# A Nanobody Against a Flavobacteriaceae Dabb Family Protein

The surface our nanobody covers, on a Dabb family protein from Flavobacteriaceae, consists mainly of a helical stretch and the strand that follows it. The binder's CDR1 and CDR2 loops face the helix, while CDR3 runs along the strand.

Target sequence: MKVDSNNFEPTFVHNVYFWLKNPNSEDDKKVFKTSLRKFLDASKYANTNFIGVAPNATRDVVDGSFTFSLLVSFTSVENQQKYQDEEAHLTFIEESAHLWDKVVVYDSTTI

Starting nanobody: DVQLVESGGGLVQAGGSLRLSCAASGFTLSRSIMYWGRQAPGKGREWVSGIGGGDAGTAYASSVKGRFTISRDNAKNTLYLQMNNLKPEDTALYYCVKIRIKPVGPGVFIPEPQYWGQGTQVTVSS

Predicted starting complex, target first:
Amino acid sequence: MKVDSNNFEPTFVHNVYFWLKNPNSEDDKKVFKTSLRKFLDASKYANTNFIGVAPNATRDVVDGSFTFSLLVSFTSVENQQKYQDEEAHLTFIEESAHLWDKVVVYDSTTI
Amino acid sequence: DVQLVESGGGLVQAGGSLRLSCAASGFTLSRSIMYWGRQAPGKGREWVSGIGGGDAGTAYASSVKGRFTISRDNAKNTLYLQMNNLKPEDTALYYCVKIRIKPVGPGVFIPEPQYWGQGTQVTVSS
Repeated sequence: MKVDSNNFEPTFVHNVYFWLKNPNSEDDKKVFKTSLRKFLDASKYANTNFIGVAPNATRDVVDGSFTFSLLVSFTSVENQQKYQDEEAHLTFIEESAHLWDKVVVYDSTTI
Repeated sequence: DVQLVESGGGLVQAGGSLRLSCAASGFTLSRSIMYWGRQAPGKGREWVSGIGGGDAGTAYASSVKGRFTISRDNAKNTLYLQMNNLKPEDTALYYCVKIRIKPVGPGVFIPEPQYWGQGTQVTVSS
């Protein structure tokens, strides 16, 4: 994905970390990624997004135990709430939550 | 009232097959996140296979992948587990579960059992 210059200026950032029940299952990871990408592509309110994995080597102070990470930016707090209420968001939960072990969310606003 | 009623268990020879059923009432199975669990005598509960709502995929524990198939019949509101090539270590009480996503701390969510059935016994003889 090409990042357009230095214009990452979100008002609100939504960070989500997923632990899957079977983190070494390529089939499970494929189902999860496909469903998440479908949701993000359908969302009307997510500004930018990033889906990641823990890097192979991490410093001792870095928790790399998650299976996937998600970062979503929003141009407003209101858009984050609308994103939460989207039918596509509910569909993602319905399609993937049987795969989840734990989910951790950190939200932040711009300084 | 929500109920989940398992059936189809029994005694079977190693290498054999059984199909378990989980009849659901009080909610729409087709939109629910469900799984089959099992508990062998003297052991903890083991997650076996799960299915998402809608046209979502399925998932399997490594110990049963390729031998077990989870499915549902939306018209009958019934969940199934087809178990093939059964082994003595598959001996357990099998139960179906509807899950919900539960907050368990600030920003932390887990899937957890919301409703479960009494189970159906599967015994695999050598």

Every structure and every change in binding here comes from computation, not measurement. Numbering is sequential along each chain and follows no antibody scheme. Each mutant is built from, and compared with, the baseline: the best design so far.

## The helix and the strand

Problem: We change binder isoleucine 33 to valine and phenylalanine 109 to leucine. Ile33 rests against target Glu94, Ala97 and His98; Phe109 touches target Val105 and shares a backbone hydrogen bond with Val103. Does predicted binding go up, go down or stay flat?

Solution: Up, and both substitutions enter the baseline. Val33 keeps the same partners. Leu109 keeps the backbone bond but leaves Val105, and binder Pro111 leaves target Asp101. Smaller side chains may fit more comfortably, but the contacts do not explain the gain.

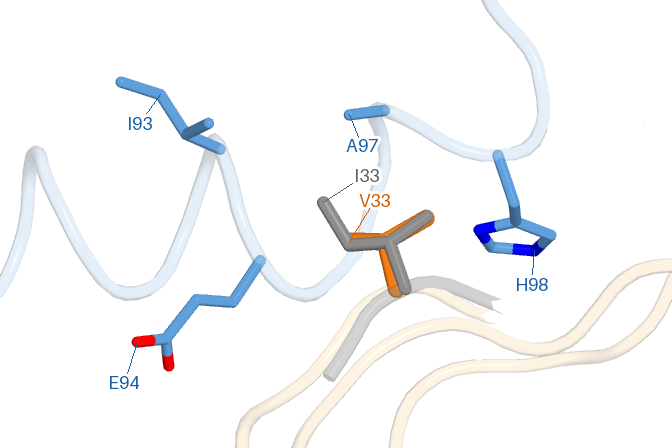
Isoleucine 33 to valine beside target Glu94, Ala97 and His98, with the old side chain gray, the new orange and target residues blue. Here and below, any dashes link polar atoms that lie close in one sampled model; the description keeps to bonds found in a majority of the models.

Problem: Binder Ile51 grazes target His98, and Pro111 lies against target Trp100. What is the verdict on isoleucine 51 to tryptophan with proline 111 to isoleucine?

Solution: Unfavorable: predicted binding is far weaker, and no reliable pose emerges. Proline may shape CDR3 against Trp100, or the new tryptophan may crowd CDR2.

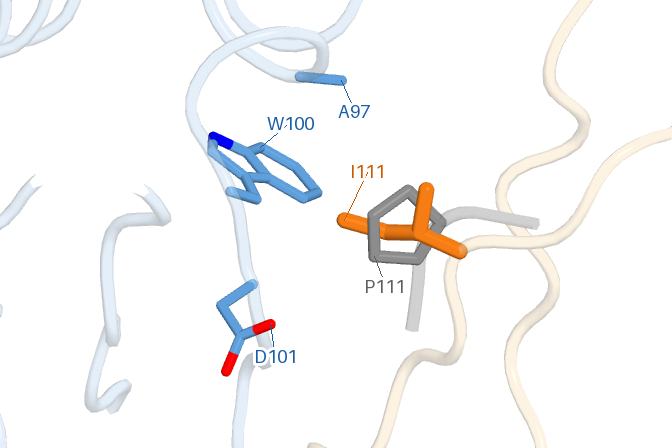
Proline 111 to isoleucine, overlaid on the baseline pose, near target Ala97, Trp100 and Asp101.

Problem: Binder Ile101 and Pro111 both lean on target Trp100. Does changing isoleucine 101 to aspartate and proline 111 to glutamine make a weaker binder?

Solution: Yes, far weaker by prediction, with no dependable placement. Polar side chains probably make poor replacements for nonpolar ones against an aromatic ring.

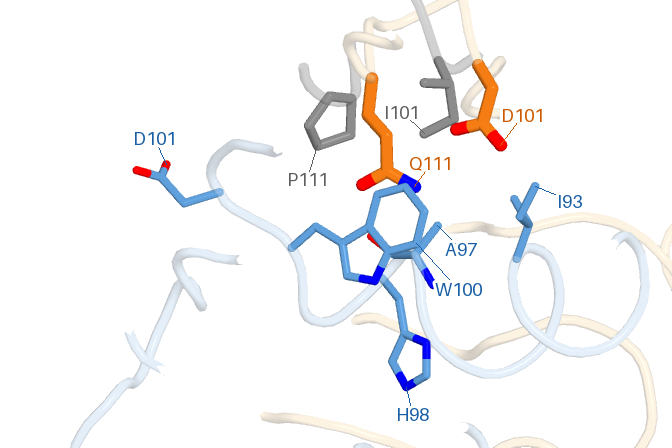
Isoleucine 101 to aspartate and proline 111 to glutamine, overlaid on the baseline pose, near target Ala97 and Trp100.

Problem: Binder Gly50 brushes target His98, and Gly53 bonds backbone to backbone with target Glu94. If we change glycine 50 to methionine and glycine 53 to serine, does the binder hold on differently?

Solution: Yes, its modelled hold is much poorer, and its pose is uncertain. CDR2 may need glycine's small size or flexibility at one or both positions.

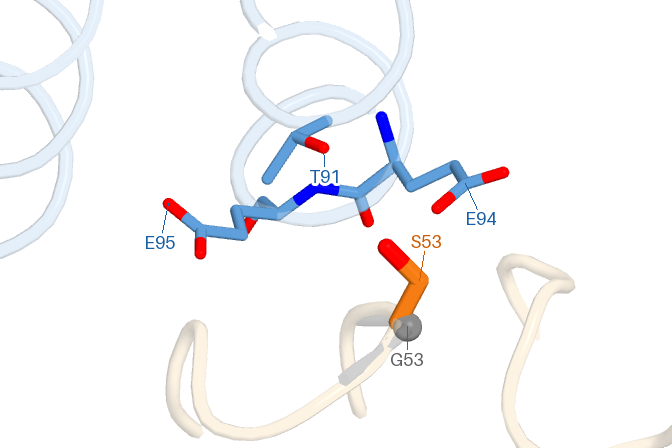
Glycine 53 to serine, overlaid on the baseline pose, near target Thr91, Glu94 and Glu95.

Problem: Binder Ile51 lightly touches target His98, while Gly107 pairs with the backbone of target Val105. Does changing isoleucine 51 to serine and glycine 107 to phenylalanine improve binding?

Solution: No, predicted binding is far worse, without a convincing pose. Phenylalanine might disturb the strand pairing, or serine might remove support within the nanobody.

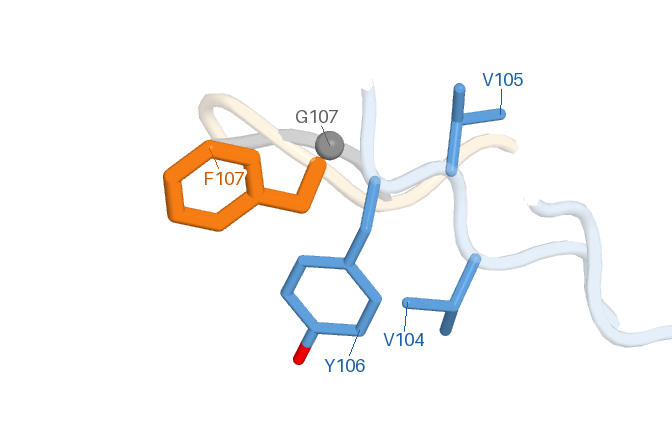
Glycine 107 to phenylalanine beside target Val104, Val105 and Tyr106.

Problem: Binder Val108 contacts target Lys102 and Val104, and Pro111 meets target Trp100. Up, down or flat for valine 108 to leucine with proline 111 to arginine?

Solution: Sharply down in the prediction, and the complex cannot be placed reliably. Every mutant replacing Pro111 fares badly, suggesting that its ring matters, although each carries another substitution.

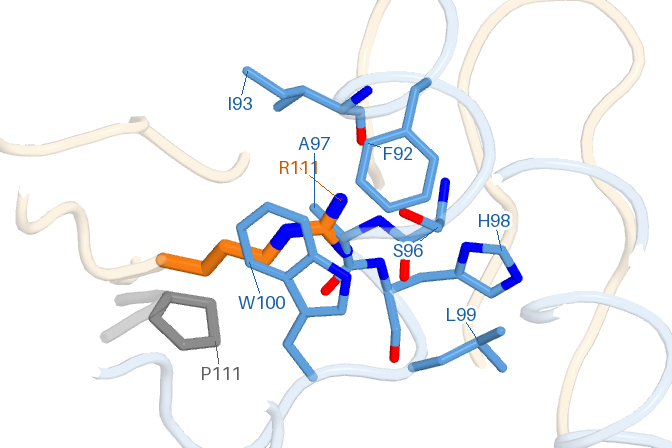
Proline 111 to arginine, overlaid on the baseline pose, near target Ile93, Ala97 and Trp100.

## In and around the CDR loops

Problem: Binder Ile99 and Pro103, both in CDR3, make no consistent target contact. What is the verdict on isoleucine 99 to valine with proline 103 to arginine?

Solution: Favorable: predicted binding is stronger, and both join the baseline. Neither new residue steadily touches the target, so contacts offer no explanation; an effect on loop shape is possible.

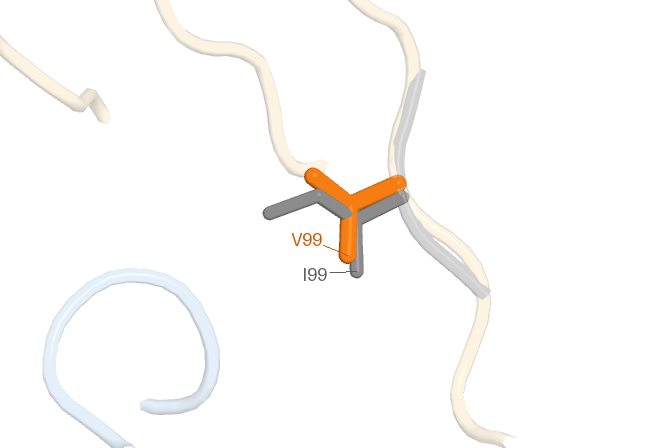
Isoleucine 99 to valine, with no target residue close enough to draw.

Problem: Binder Arg31 skims target Glu94, and the Gly52 backbone hydrogen-bonds to target His98. Does changing arginine 31 to leucine and glycine 52 to valine weaken binding?

Solution: Yes, the computed loss is large, with no trustworthy pose. A branched valine may keep CDR2 from approaching His98, though losing arginine could also contribute.

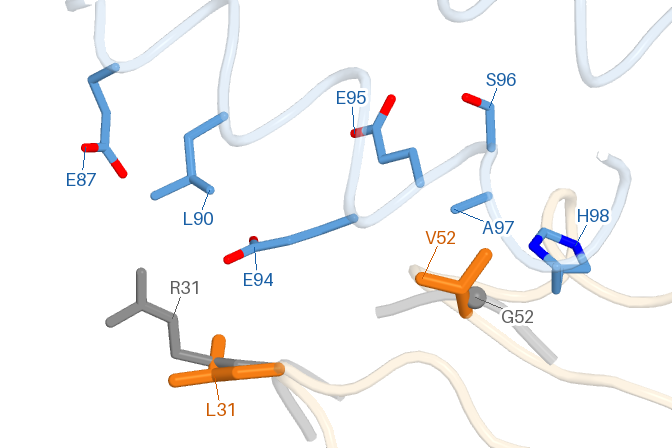
Glycine 52 to valine and arginine 31 to leucine, overlaid on the baseline pose, near target Glu87, Glu94 and His98.

Problem: Binder Gly52 and Gly57 both hydrogen-bond to target His98 through their backbones. If we change glycine 52 to proline and glycine 57 to aspartate, does the hold differ?

Solution: Yes, it is predicted to loosen greatly. Pro52 presses against target Glu95 and His98 but lacks the hydrogen bond, plausibly because proline has no backbone NH. Asp57 keeps its bond while bringing a charge against nonpolar target Val31, another possible cost.

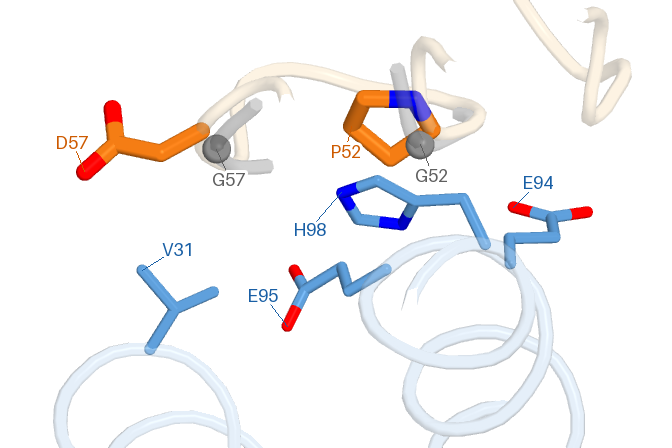
Glycine 52 to proline and glycine 57 to aspartate near target Val31, Glu95 and His98.

Problem: Binder Ala56 sits against target Glu95, while Gly105 has no regular target partner. Does changing alanine 56 to glycine and glycine 105 to alanine improve binding?

Solution: Yes, predicted binding improves, and both carry forward. Gly56 only grazes Glu95, and Ala105 gains no steady contact. A more flexible CDR2 or a stiffer CDR3 might help, but we cannot separate them.

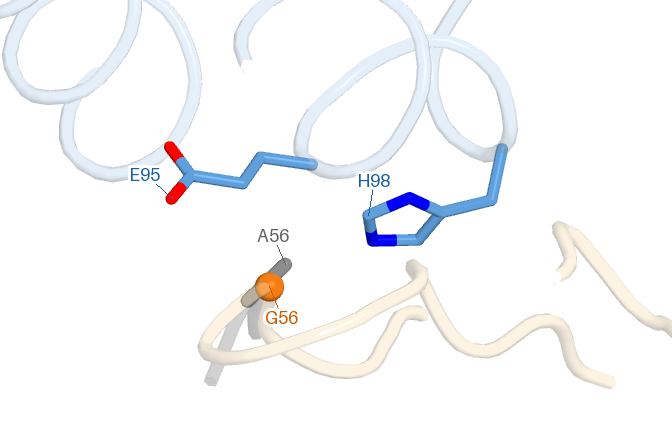
Alanine 56 to glycine beside target Glu95 and His98.

## The target's glutamates and valines

Problem: Binder Gly54 has no lasting target contact, and Val108 nestles against target Lys102 and Val104. Up, down or flat for glycine 54 to arginine with valine 108 to threonine?

Solution: Down, as modelled. Arg54 forms salt bridges with target Glu87 and Glu94 and touches Thr91, but Thr108 merely brushes target Val103 and Val104. Lost nonpolar packing may outweigh the new charge pairs, which compete with water.

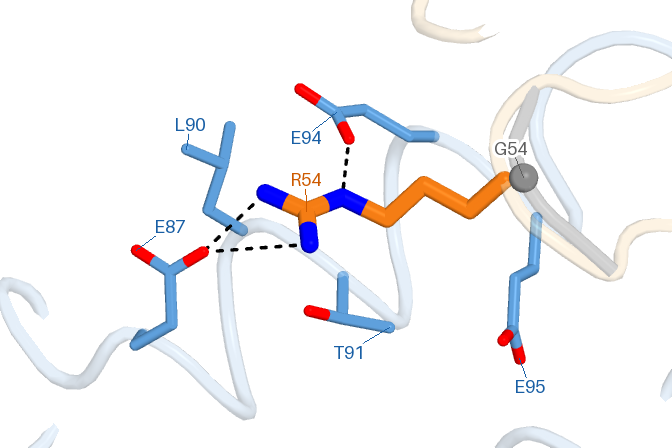
Glycine 54 to arginine near target Glu87, Thr91 and Glu94.

Problem: The backbones of binder Gly57 and Leu109 bond to target His98 and Val103, respectively. What is the verdict on glycine 57 to leucine with leucine 109 to tryptophan?

Solution: Unfavorable: expected binding is much weaker. Both bonds survive and Leu57 reaches target Val31, but binder Trp47 loses target Lys21. Added bulk may shift how the nanobody sits.

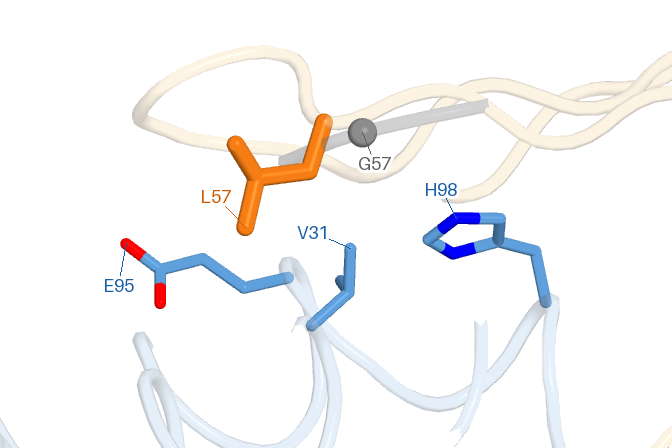
Glycine 57 to leucine near target Val31, Glu95 and His98.

Problem: In the current baseline, binder Arg31 forms a salt bridge with target Glu87, and Val33 contacts target Glu94, Ala97 and His98. Does changing arginine 31 to tyrosine and valine 33 to glycine make a weaker binder?

Solution: Yes, much weaker in the prediction. Tyr31 scarcely reaches Glu94, and Gly33 offers only a backbone hydrogen bond to it. That probably cannot replace the salt bridge and valine's packing.

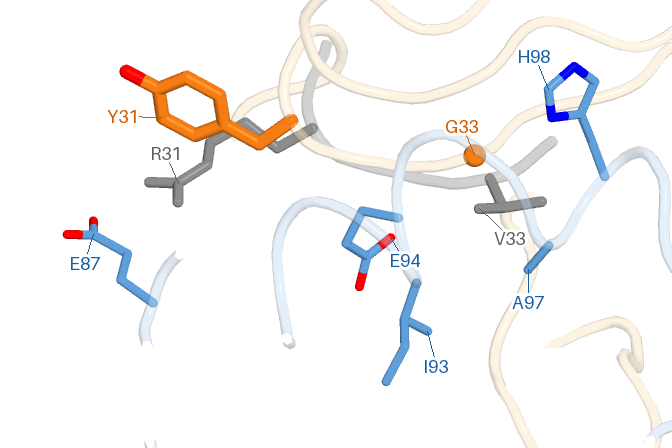
Valine 33 to glycine and arginine 31 to tyrosine near target Glu87, Glu94, Ala97 and His98.

Problem: Binder Arg31 pairs with target Glu87, and Gly107 with the backbone of target Val105. If we change arginine 31 to glutamine and glycine 107 to methionine, does the binder hold differently?

Solution: Yes, its computed hold weakens greatly. Gln31 just brushes target Glu94. Met107 keeps the backbone bond and adds contact with target Tyr106, while binder Val108 loses target Lys102. The missing salt bridge, altered strand packing or both may be responsible.

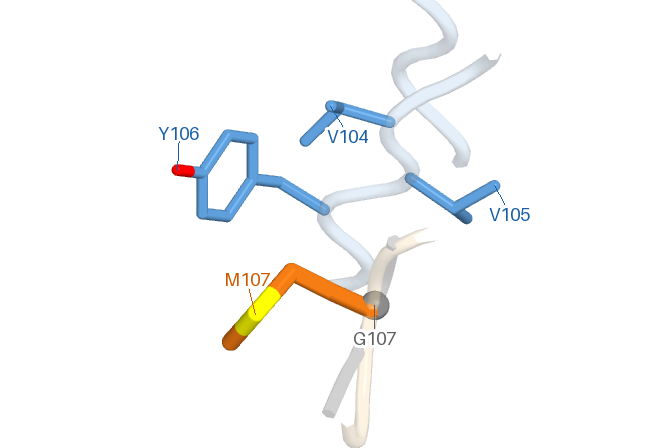
Glycine 107 to methionine beside target Val104, Val105 and Tyr106.

## CDR2 and its neighbors

Problem: Binder Gly56 skims target Glu95, and the Gly57 backbone bonds to target His98. Does changing glycine 56 to aspartate and glycine 57 to arginine improve binding?

Solution: No, predicted binding is much worse. Asp56 has no steady partner, although binder Asp55 now rests on Glu95. Arg57 keeps the bond and touches target Val31 and Thr34, but lies near target Lys38. Repulsion may contribute, though uncharged leucine here also accompanies a large loss, so size may matter too.

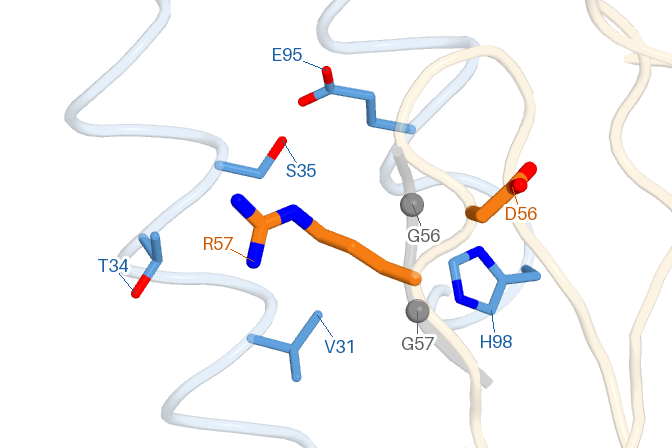
Glycine 56 to aspartate and glycine 57 to arginine near target Val31, Thr34, Glu95 and His98.

Problem: Binder Gly53 and Gly107 bond to the backbones of target Glu94 and Val105, respectively. Up, down or flat for glycine 53 to arginine with glycine 107 to arginine?

Solution: Steeply down by prediction, with no settled pose. Backbone pairing requires a close approach, which side chains at these positions may hinder.

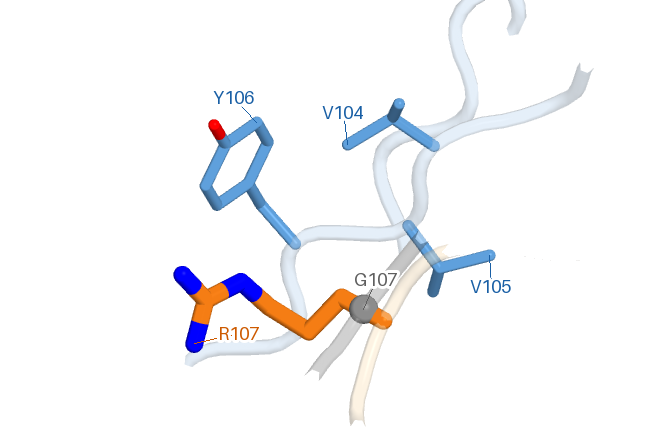
Glycine 107 to arginine beside target Val104, Val105 and Tyr106.

Problem: Binder Gly50 makes slight contact with target His98, as Asp55 does with target Glu95. What is the verdict on glycine 50 to glutamine with aspartate 55 to lysine?

Solution: Unfavorable: modelled binding is far weaker. Gln50 lies against His98 and bonds to its backbone, while Lys55 only grazes Glu95. Meanwhile binder Gly52 loses its His98 bond, and binder Val33 and Trp47 lose target Glu94 and Lys21. Glutamine may wedge the surfaces apart.

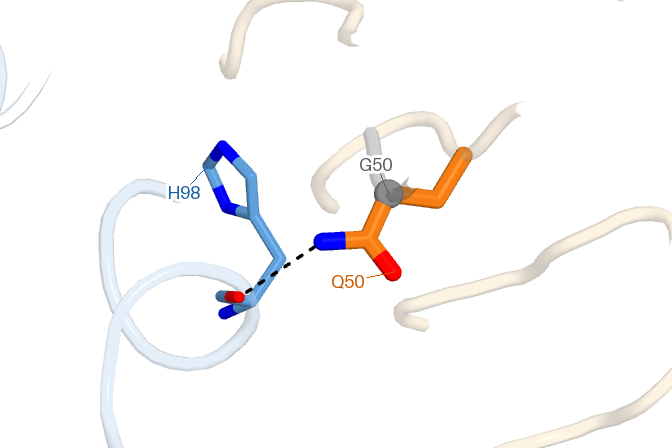
Glycine 50 to glutamine beside target His98.

## The whole interface

The best design carries isoleucine 33 to valine, alanine 56 to glycine, isoleucine 99 to valine, proline 103 to arginine, glycine 105 to alanine and phenylalanine 109 to leucine. It is predicted to bind far better than the start, with moderate confidence in its interface.

Final nanobody: DVQLVESGGGLVQAGGSLRLSCAASGFTLSRSVMYWGRQAPGKGREWVSGIGGGDGGTAYASSVKGRFTISRDNAKNTLYLQMNNLKPEDTALYYCVKVRIKRVAPGVLIPEPQYWGQGTQVTVSS

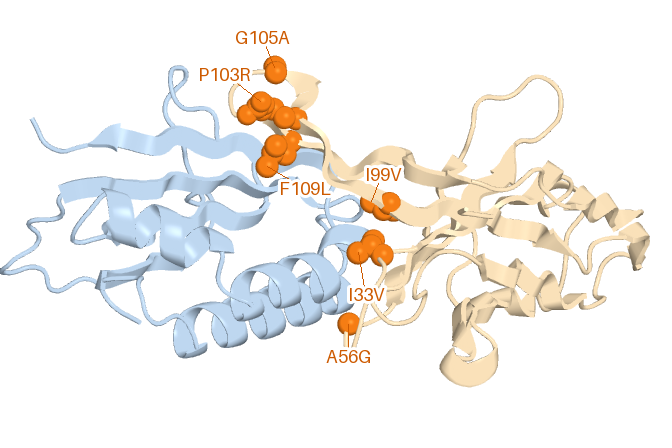
The final complex, with the target pale blue, the binder pale orange and side chains differing from the start as orange spheres.

What does this target want? Because substitutions come in pairs, single-position preferences remain inferences. At the helix, the predictions favor binder glycines at 50, 52, 53, 56 and 57, letting the CDR2 backbone reach target Glu94 and His98. They also favor a compact nonpolar residue at binder position 33 and arginine at 31, facing target Glu87. Framework Trp47 and Lys65 meet target Lys21 and Asp27 but remain untested.

Along the strand, the predictions favor backbone pairing through binder Gly107 and Leu109, nonpolar packing from Val108, and binder Ile101 and Pro111 against target Trp100. They disfavor bulk at the CDR2 glycines, polar replacements for these nonpolar CDR3 residues, and new contacts gained at the expense of existing ones.